How do you get a small helical protein to hold on to a surface made largely of loops, polar side chains and positive charge? This site, on a DUF488 domain-containing protein from Methanobacterium, offers flexible lysines and an arginine, interspersed with tyrosine and proline rings. A binder has to make up for the water it displaces from the polar groups while fitting around those rings.

The target sequence is: MNQQVFTIGHSNHLFRAFLELIHKNNINMVVDVRTSPYSKYSPHFNKKPLMKTLEESEIDYVYLGNKIGGKPRDKKFYHEDQLQYHLLEKDEKYQKGLQELVELIPNNTLVLMCSEENPYHCHRHHLISQSLLKKGYSITHIRGNGTLEKVANDYQARLF

The 64-residue starting minibinder is: SFDEFFDILERLADEIDPDDEEEMDRMDDAFDELMDKREEAMRSGNEERALAEFRDYLREFLAQ

Backbone model:
């Protein structure tokens, strides 16, 4: 099975620019993977106004940041204050959230959303995308300028 | 300041069980209210009033 999953960072985009990126890629569902779905400086991306505005554009919103977010509270996932993705990936709550995500993929063109524009600095690439690649899904990062970066499941990706 | 109120709400949200839908909805509403007051301050030019109104809101929120 080689179904595609998109990712995006809302960054400080104007909401119309964010929607344009969503529509350009025929996305019908935003999956919010932020542990804390609130933005101090881009409040239109806070969970409630975001959900309302997406609904007005006939785009579904699903919150999974409680299960597959990048800033878990339990210190067992950290070594010297550094999050250990391999520990988090084994966690039962993470696996349940990942399964919920996987079940949405067949019937939707979805995008995983966090706040960071650069996916290579975010758990959406290093944790969630890696989990999905292992399951045979294709991952494409939508960059802020509209460029699409398909994630290579190869040796070079592991070096950076 | 609005930044300080945001930090307070964020700390409160960190204490909520994310599976507690009622408490998550209350937190969502609180962040929405903060955004509304920030926009009112910008539109009206009266930041002091908007901050005072949010302070009153937060006091009621914490009393629940």
């Amino acid at each position: 099975m080689n179904q595609q999953v998109f990712t995006i960072g809302h960054s400080n985009h104007l909401f119309r620019a964010f929607l344009e990126l969503i529509h350009k890629n025929n996305i019908n569902m935003v999956v919010d993977v932020r542990t804390s779905p609130y933005s101090k400086y881009s409040p239109h991306f806070n969970k409630k106004p975001l959900m309302k505005t997406l609904e007005e554009s006939e785009i579904d919103y699903v919150y999974l940041g409680n299960k597959i977010g990048g800033k878990p509270r339990d210190k067992k996932f950290y070594h010297e204050d550094q999050l250990q993705y391999h520990l988090l990936e084994k966690d039962e709550k993470y696996q349940k959230g990942l399964q919920e995500l996987v079940e949405l993929i067949p019937n939707n063109t979805l995008v995983l959303m966090c706040s960071e524009e650069n996916p290579y600095h975010c758990h959406r690439h290093h944790l969630i995308s890696q989990s999905l690649l292992k399951k045979g899904y294709s991952i494409t990062h939508i960059r802020g300028n509209g460029t699409l970066e398909k994630v290579a499941n190869d040796y070079q990706a592991r070096l950076f | 300041s609005f930044d300080e109120f945001f930090d307070i709400l964020e700390r409160l949200a960190d204490e909520i069980d994310p599976d507690d839908e009622e408490e998550m909805d209350r937190m969502d509403d609180a962040f929405d209210e903060l955004m509304d007051k920030r926009e009112e301050a910008m539109r009206s030019g009266n930041e002091e009033r908007a901050l005072a109104e949010f302070r009153d809101y937060l006091r009621e929120f914490l009393a629940q």

All structures and binding effects here come from computation, not measurement. Each round changes the binder and is compared with the baseline, meaning the best design so far.

We begin with serine in place of Pro18, and predicted binding stays about where it was. This loop position rests against the target's Asn66 either way. The serine adds a hydrogen bond to the target's Lys93, while the binder's Met35 loses contact with the target's Pro49. An exposed hydrogen bond competes with water, which may be why it buys little. Proline stays.

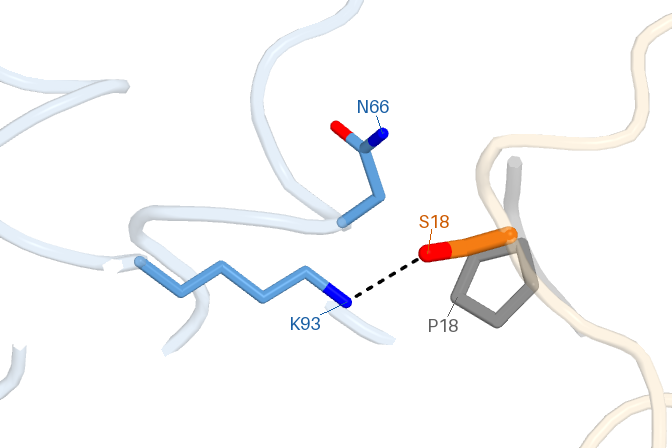
Serine in place of Pro18 near the target's Asn66 and Lys93, with the old side chain gray, the new one orange and target residues blue. Only one of the repeated predictions is pictured each time, with dashes for its possible hydrogen bonds; a bond that most other predictions lack is treated as absent in the text.

With glutamine in place of Met24, predicted affinity comes out essentially flat. The methionine, on helix 2, only grazes the target's Tyr38 and Tyr63, and glutamine likewise just brushes Tyr38 and Lys47. Neither seems engaged enough for polarity to matter, and the change is not kept.

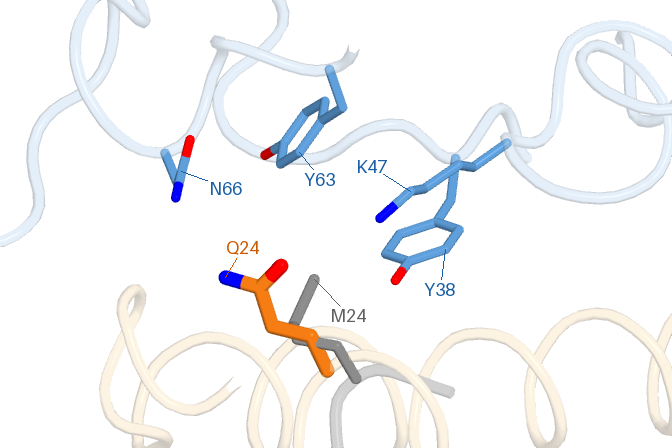
Glutamine in place of Met24, with the target's Tyr38, Lys47, Tyr63 and Asn66.

The sequence containing tryptophan in place of Asp28 is predicted to bind more loosely. This helix 2 aspartate hydrogen-bonds to the target's Tyr38, lies against Lys47 and Lys48, and forms a salt bridge with Lys47. The variant cannot be placed reliably on the target, so its contacts are unknown. A bulky, neutral ring is plausibly a poor substitute for a compact acid beside two lysines. Asp28 remains.

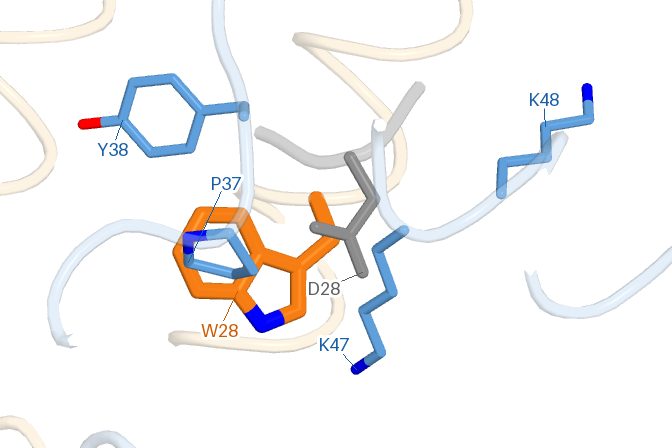
Tryptophan in place of Asp28, with the target's Pro37, Tyr38, Lys47 and Lys48.

When it comes to tryptophan in place of Phe6 together with histidine in place of Met24, predicted binding gets worse. Phe6, on helix 1, lies across the target's Tyr38, Ser39 and Lys40, whereas Met24 is marginal. Again the modelled binding arrangement is uncertain. Crowding at position 6 is possible, but this round cannot separate the changes, and both are dropped.

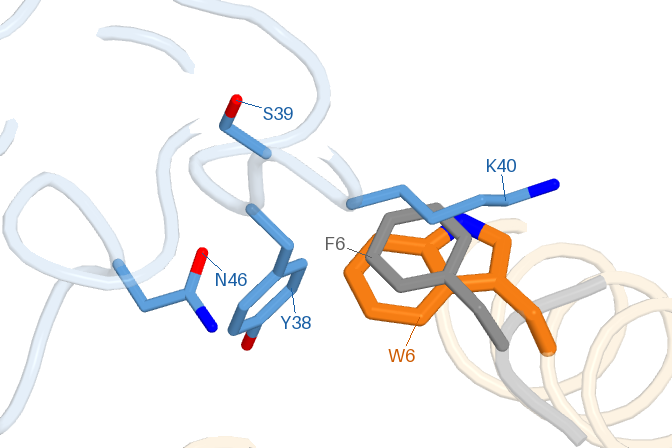
Tryptophan in place of Phe6, with the target's Tyr38, Ser39, Lys40 and Asn46.

Tryptophan in place of Phe31 sends predicted affinity sharply up. From helix 2, phenylalanine reaches only the target's Tyr38, while the larger indole also covers Lys40 and Pro43. Helix 1 engages differently too. The binder's Asp7 and Glu10 now lie against Lys40, and Glu10 hydrogen-bonds to its backbone, while Asp3 leaves Lys40 and Phe6 leaves Tyr38 and Ser39. The likely benefit is a broad, flat surface against the target's rings and the lysine's hydrocarbon stem. This becomes the baseline.

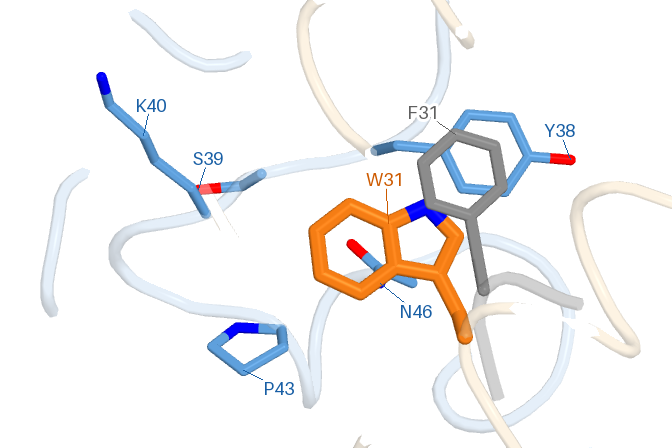
Tryptophan in place of Phe31, with the target's Tyr38, Ser39, Lys40, Pro43 and Asn46.

The sequence with glutamate in place of Met35 is expected to bind less tightly. Methionine, a turn further along helix 2, sits on the target's Pro43. Glutamate finds no lasting partner, and the binder's Trp31 loses Pro43 as well. A proline ring offers nothing to a carboxylate, so even this lysine-rich site seems to want a nonpolar group here. Met35 is retained.

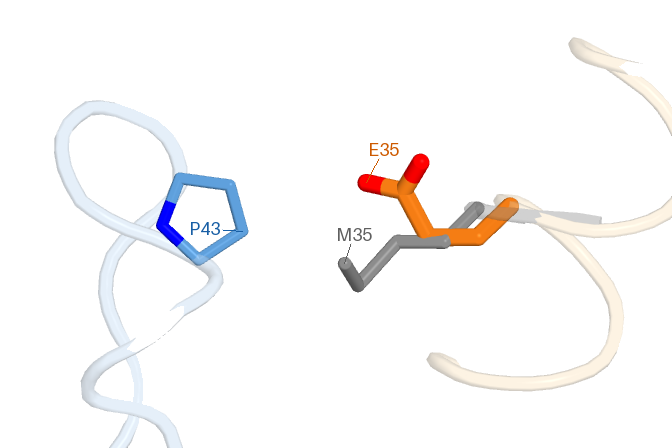
Glutamate in place of Met35, with the target's Pro43.

As for serine in place of Asp28, predicted binding weakens. Serine preserves the hydrogen bond to the target's Tyr38 and the contact with Lys48, but gives up the Lys47 salt bridge and the packing against Tyr38. Elsewhere, the binder's Trp31 trades the target's Pro43 for Ser39, Asp14 loses a hydrogen bond to the target's Ser36, and Asp7 loses packing on Lys40. Since both neutral replacements, large and small, fare worse, the charge at position 28 probably matters. The aspartate stays.

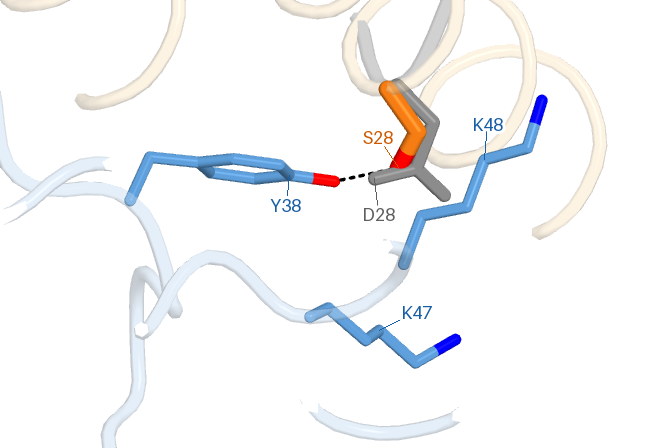
Serine in place of Asp28, with the target's Tyr38, Lys47 and Lys48.

Glutamate in place of Asp14 leaves predicted affinity about level. The helix 1 aspartate hydrogen-bonds to the target's Ser36, while the longer glutamate only skims Ser36 and Arg73. That bond apparently contributes little by itself, and the baseline is unchanged.

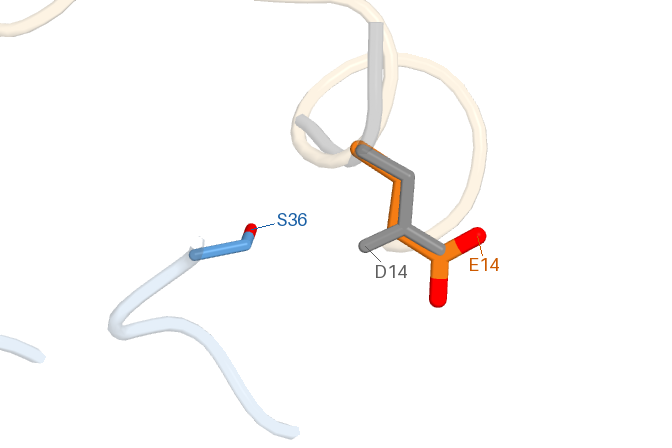
Glutamate in place of Asp14, with the target's Ser36.

The design carrying phenylalanine in place of Asp17 is predicted to bind far more loosely. Both residues touch the target's Arg73 from the binder's loop, and the backbones of the binder's Ala13 and Asp14 even gain hydrogen bonds to it. However, Asp7 and Glu10 lose their packing on the target's Lys40, and Glu10 loses its bond to that residue's backbone. Removing an acid beside arginine, or disturbing the loop, may shift helix 1 out of position. The change is discarded.

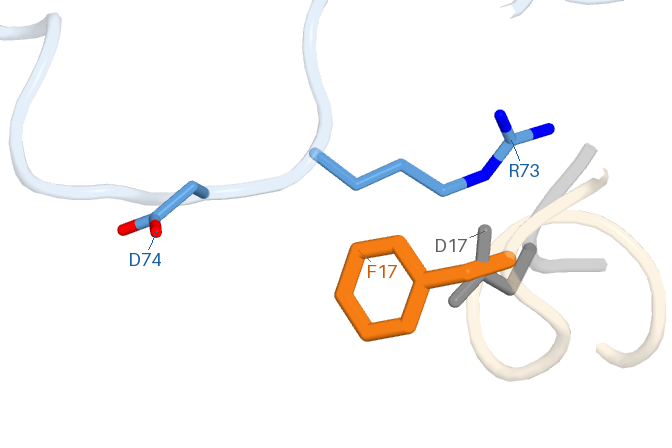
Phenylalanine in place of Asp17, with the target's Arg73 and Asp74.

Now, with histidine in place of Pro18 and glutamate in place of Asp32, predicted binding gets better. Proline touches the target's Tyr63 and Asn66, whereas histidine lies against Thr35, Ser36 and Asn66, a polar patch that should suit its ring. On helix 2, glutamate keeps the salt bridge to the target's Lys48, though not the packing. The binder's Ala13 and Asp14 gain backbone hydrogen bonds to the target's Ser36 and Arg73 respectively, and Met24 meets Lys47, while Asp7 and Asp17 lose packing on Lys40 and Arg73. The loop may be seating better, but neither change can be credited alone. Both enter the baseline.

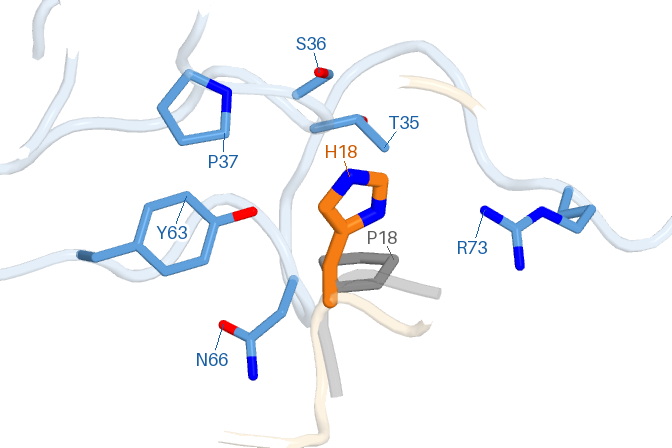
Histidine in place of Pro18, with the target's Thr35, Ser36, Pro37, Tyr63, Asn66 and Arg73.

Leucine in place of Ile16, combined with glutamate in place of Met35, brings predicted affinity down. Loop position 16 bonds to the target's Arg73 through its backbone, and leucine preserves that. Glutamate hardly reaches the target's Pro43, and the binder's Phe6 and Glu10 lose packing on Pro43 and Lys40 respectively. New contacts, including a salt bridge from the binder's Glu32 to the target's Lys52, do not compensate. Glutamate at 35 is the likelier cause, having already hurt alone. Neither change is kept.

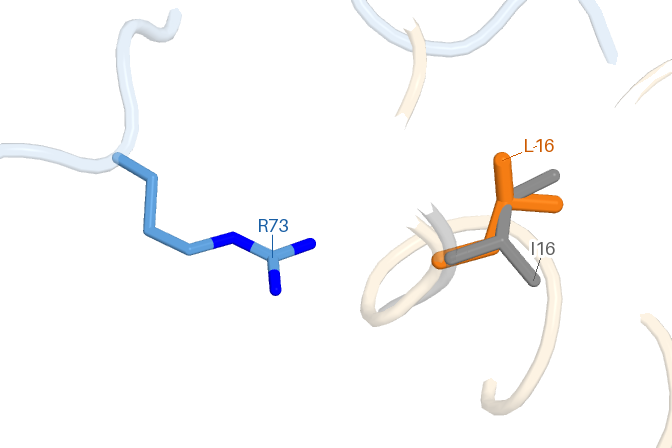
Leucine in place of Ile16, with the target's Arg73.

The sequence containing glutamate in place of Asp14 and phenylalanine in place of Trp31 is predicted to bind much more weakly. Position 14 loses its hydrogen bonds to the target's Ser36 and Arg73. Phenylalanine keeps the target's Tyr38 but falls short of Lys40, from which the binder's Glu10 also disengages. The earlier single changes point toward the smaller ring as the main cost. The baseline holds.

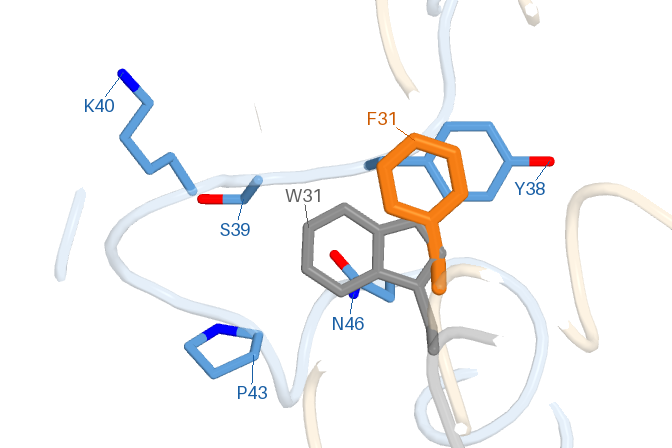
Phenylalanine in place of Trp31, with the target's Tyr38, Ser39, Lys40, Pro43 and Asn46.

Turning to serine in place of Asp7 plus alanine in place of Glu23, predicted binding hardly moves. On helix 1, a salt bridge to the target's Lys40 becomes a hydrogen bond. Position 23, on helix 2, has no consistent target partner either way. These two acids seem dispensable, but with no clear gain the pair is not adopted.

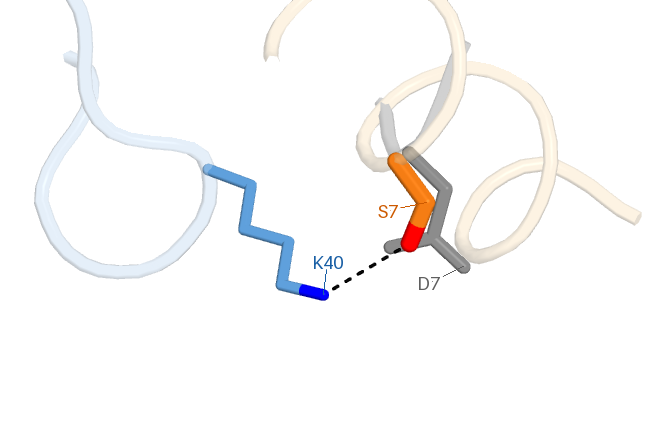
Serine in place of Asp7, with the target's Lys40.

Tryptophan in place of Phe6, this time alone, sends predicted affinity steeply down. Both rings touch the target's Lys40 and Pro43, and the binder's Glu32 even gains packing on the target's Lys48 and a salt bridge to Lys52. The contacts do not explain the drop. The larger ring may strain the fit between the binder's helices, but that is conjecture. Phe6 stays.

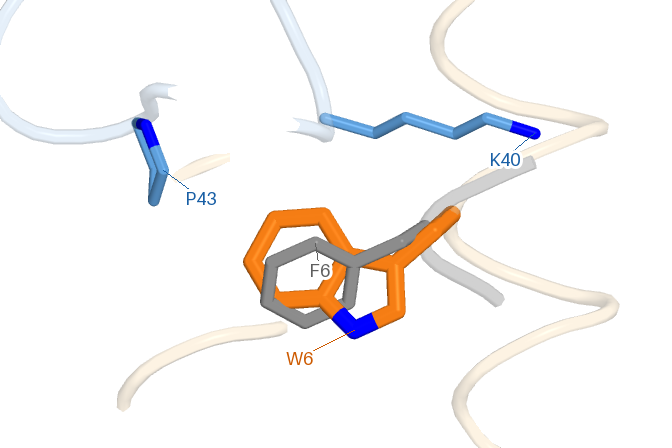
Tryptophan in place of Phe6, with the target's Lys40 and Pro43.

The design with only phenylalanine in place of Trp31 is expected to bind far less tightly. Position 31 again keeps the target's Tyr38 and loses Lys40. Helix 1 slips toward its starting contacts: Asp3 returns to Lys40, Phe6 leaves the target's Pro43 for Tyr38 and Ser39, and Glu10 lets go of Lys40. This isolates the ring's effect and suggests that the indole also helps position the neighboring helix. Trp31 is retained.

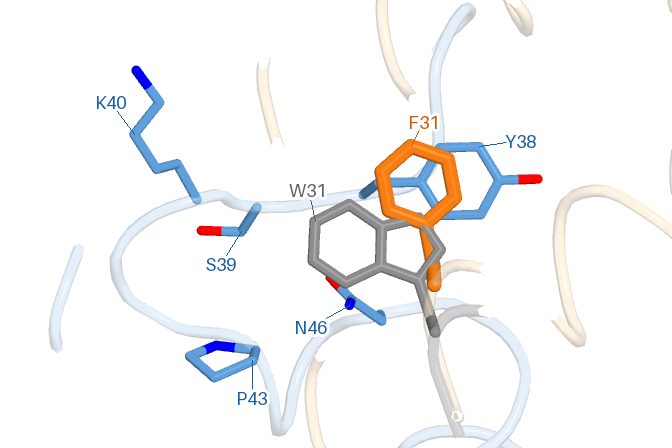
Phenylalanine in place of Trp31, with the target's Tyr38, Ser39, Lys40, Pro43 and Asn46.

When it comes to glutamate in place of Asp14 alone on this baseline, predicted binding stays about the same. The hydrogen bond to the target's Ser36 goes, while the backbone bond to Arg73 survives. Either acid appears acceptable, and aspartate is kept.

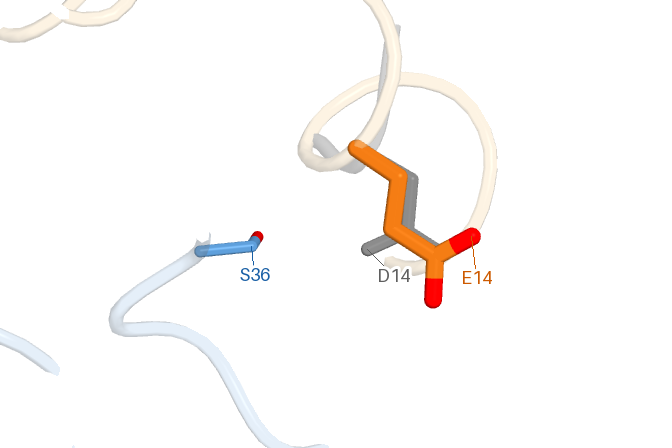
Glutamate in place of Asp14, with the target's Ser36.

The best design overall therefore carries histidine in place of Pro18, tryptophan in place of Phe31 and glutamate in place of Asp32. It is predicted to bind far better than the start, with a confidently modelled interface.

Its sequence is: SFDEFFDILERLADEIDHDDEEEMDRMDDAWEELMDKREEAMRSGNEERALAEFRDYLREFLAQ

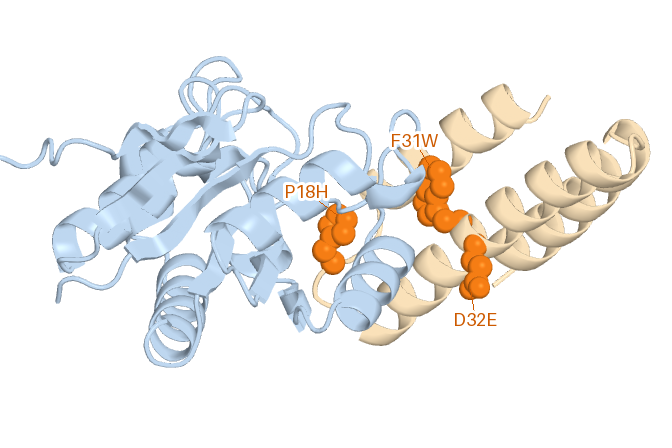
The whole final complex, with the target pale blue, the binder pale orange and the side chains that differ from the start as orange spheres.

So what does this target want? The predictions favor nonpolar cover over its Tyr38, Lys40 and Pro43, supplied by tryptophan at binder position 31, phenylalanine at 6 and methionine at 35. Around that center they favor acids, particularly Asp28 facing the target's Tyr38 and Lys47. The binder's Glu10 also meets the target's Lys40, and Asp29 and Glu32 pair with Lys48, although none of these is tested alone. In the binder's loop, Asp17 is preferred to phenylalanine, and His18 against the target's Thr35, Ser36 and Asn66 is favored in combination with Glu32. Binder positions 7, 14 and 23 tolerate the replacements tried, as does 24 with glutamine. The predictions argue against shrinking the ring at 31, enlarging it at 6, putting an acid at 35, or giving up the acids at 17 and 28.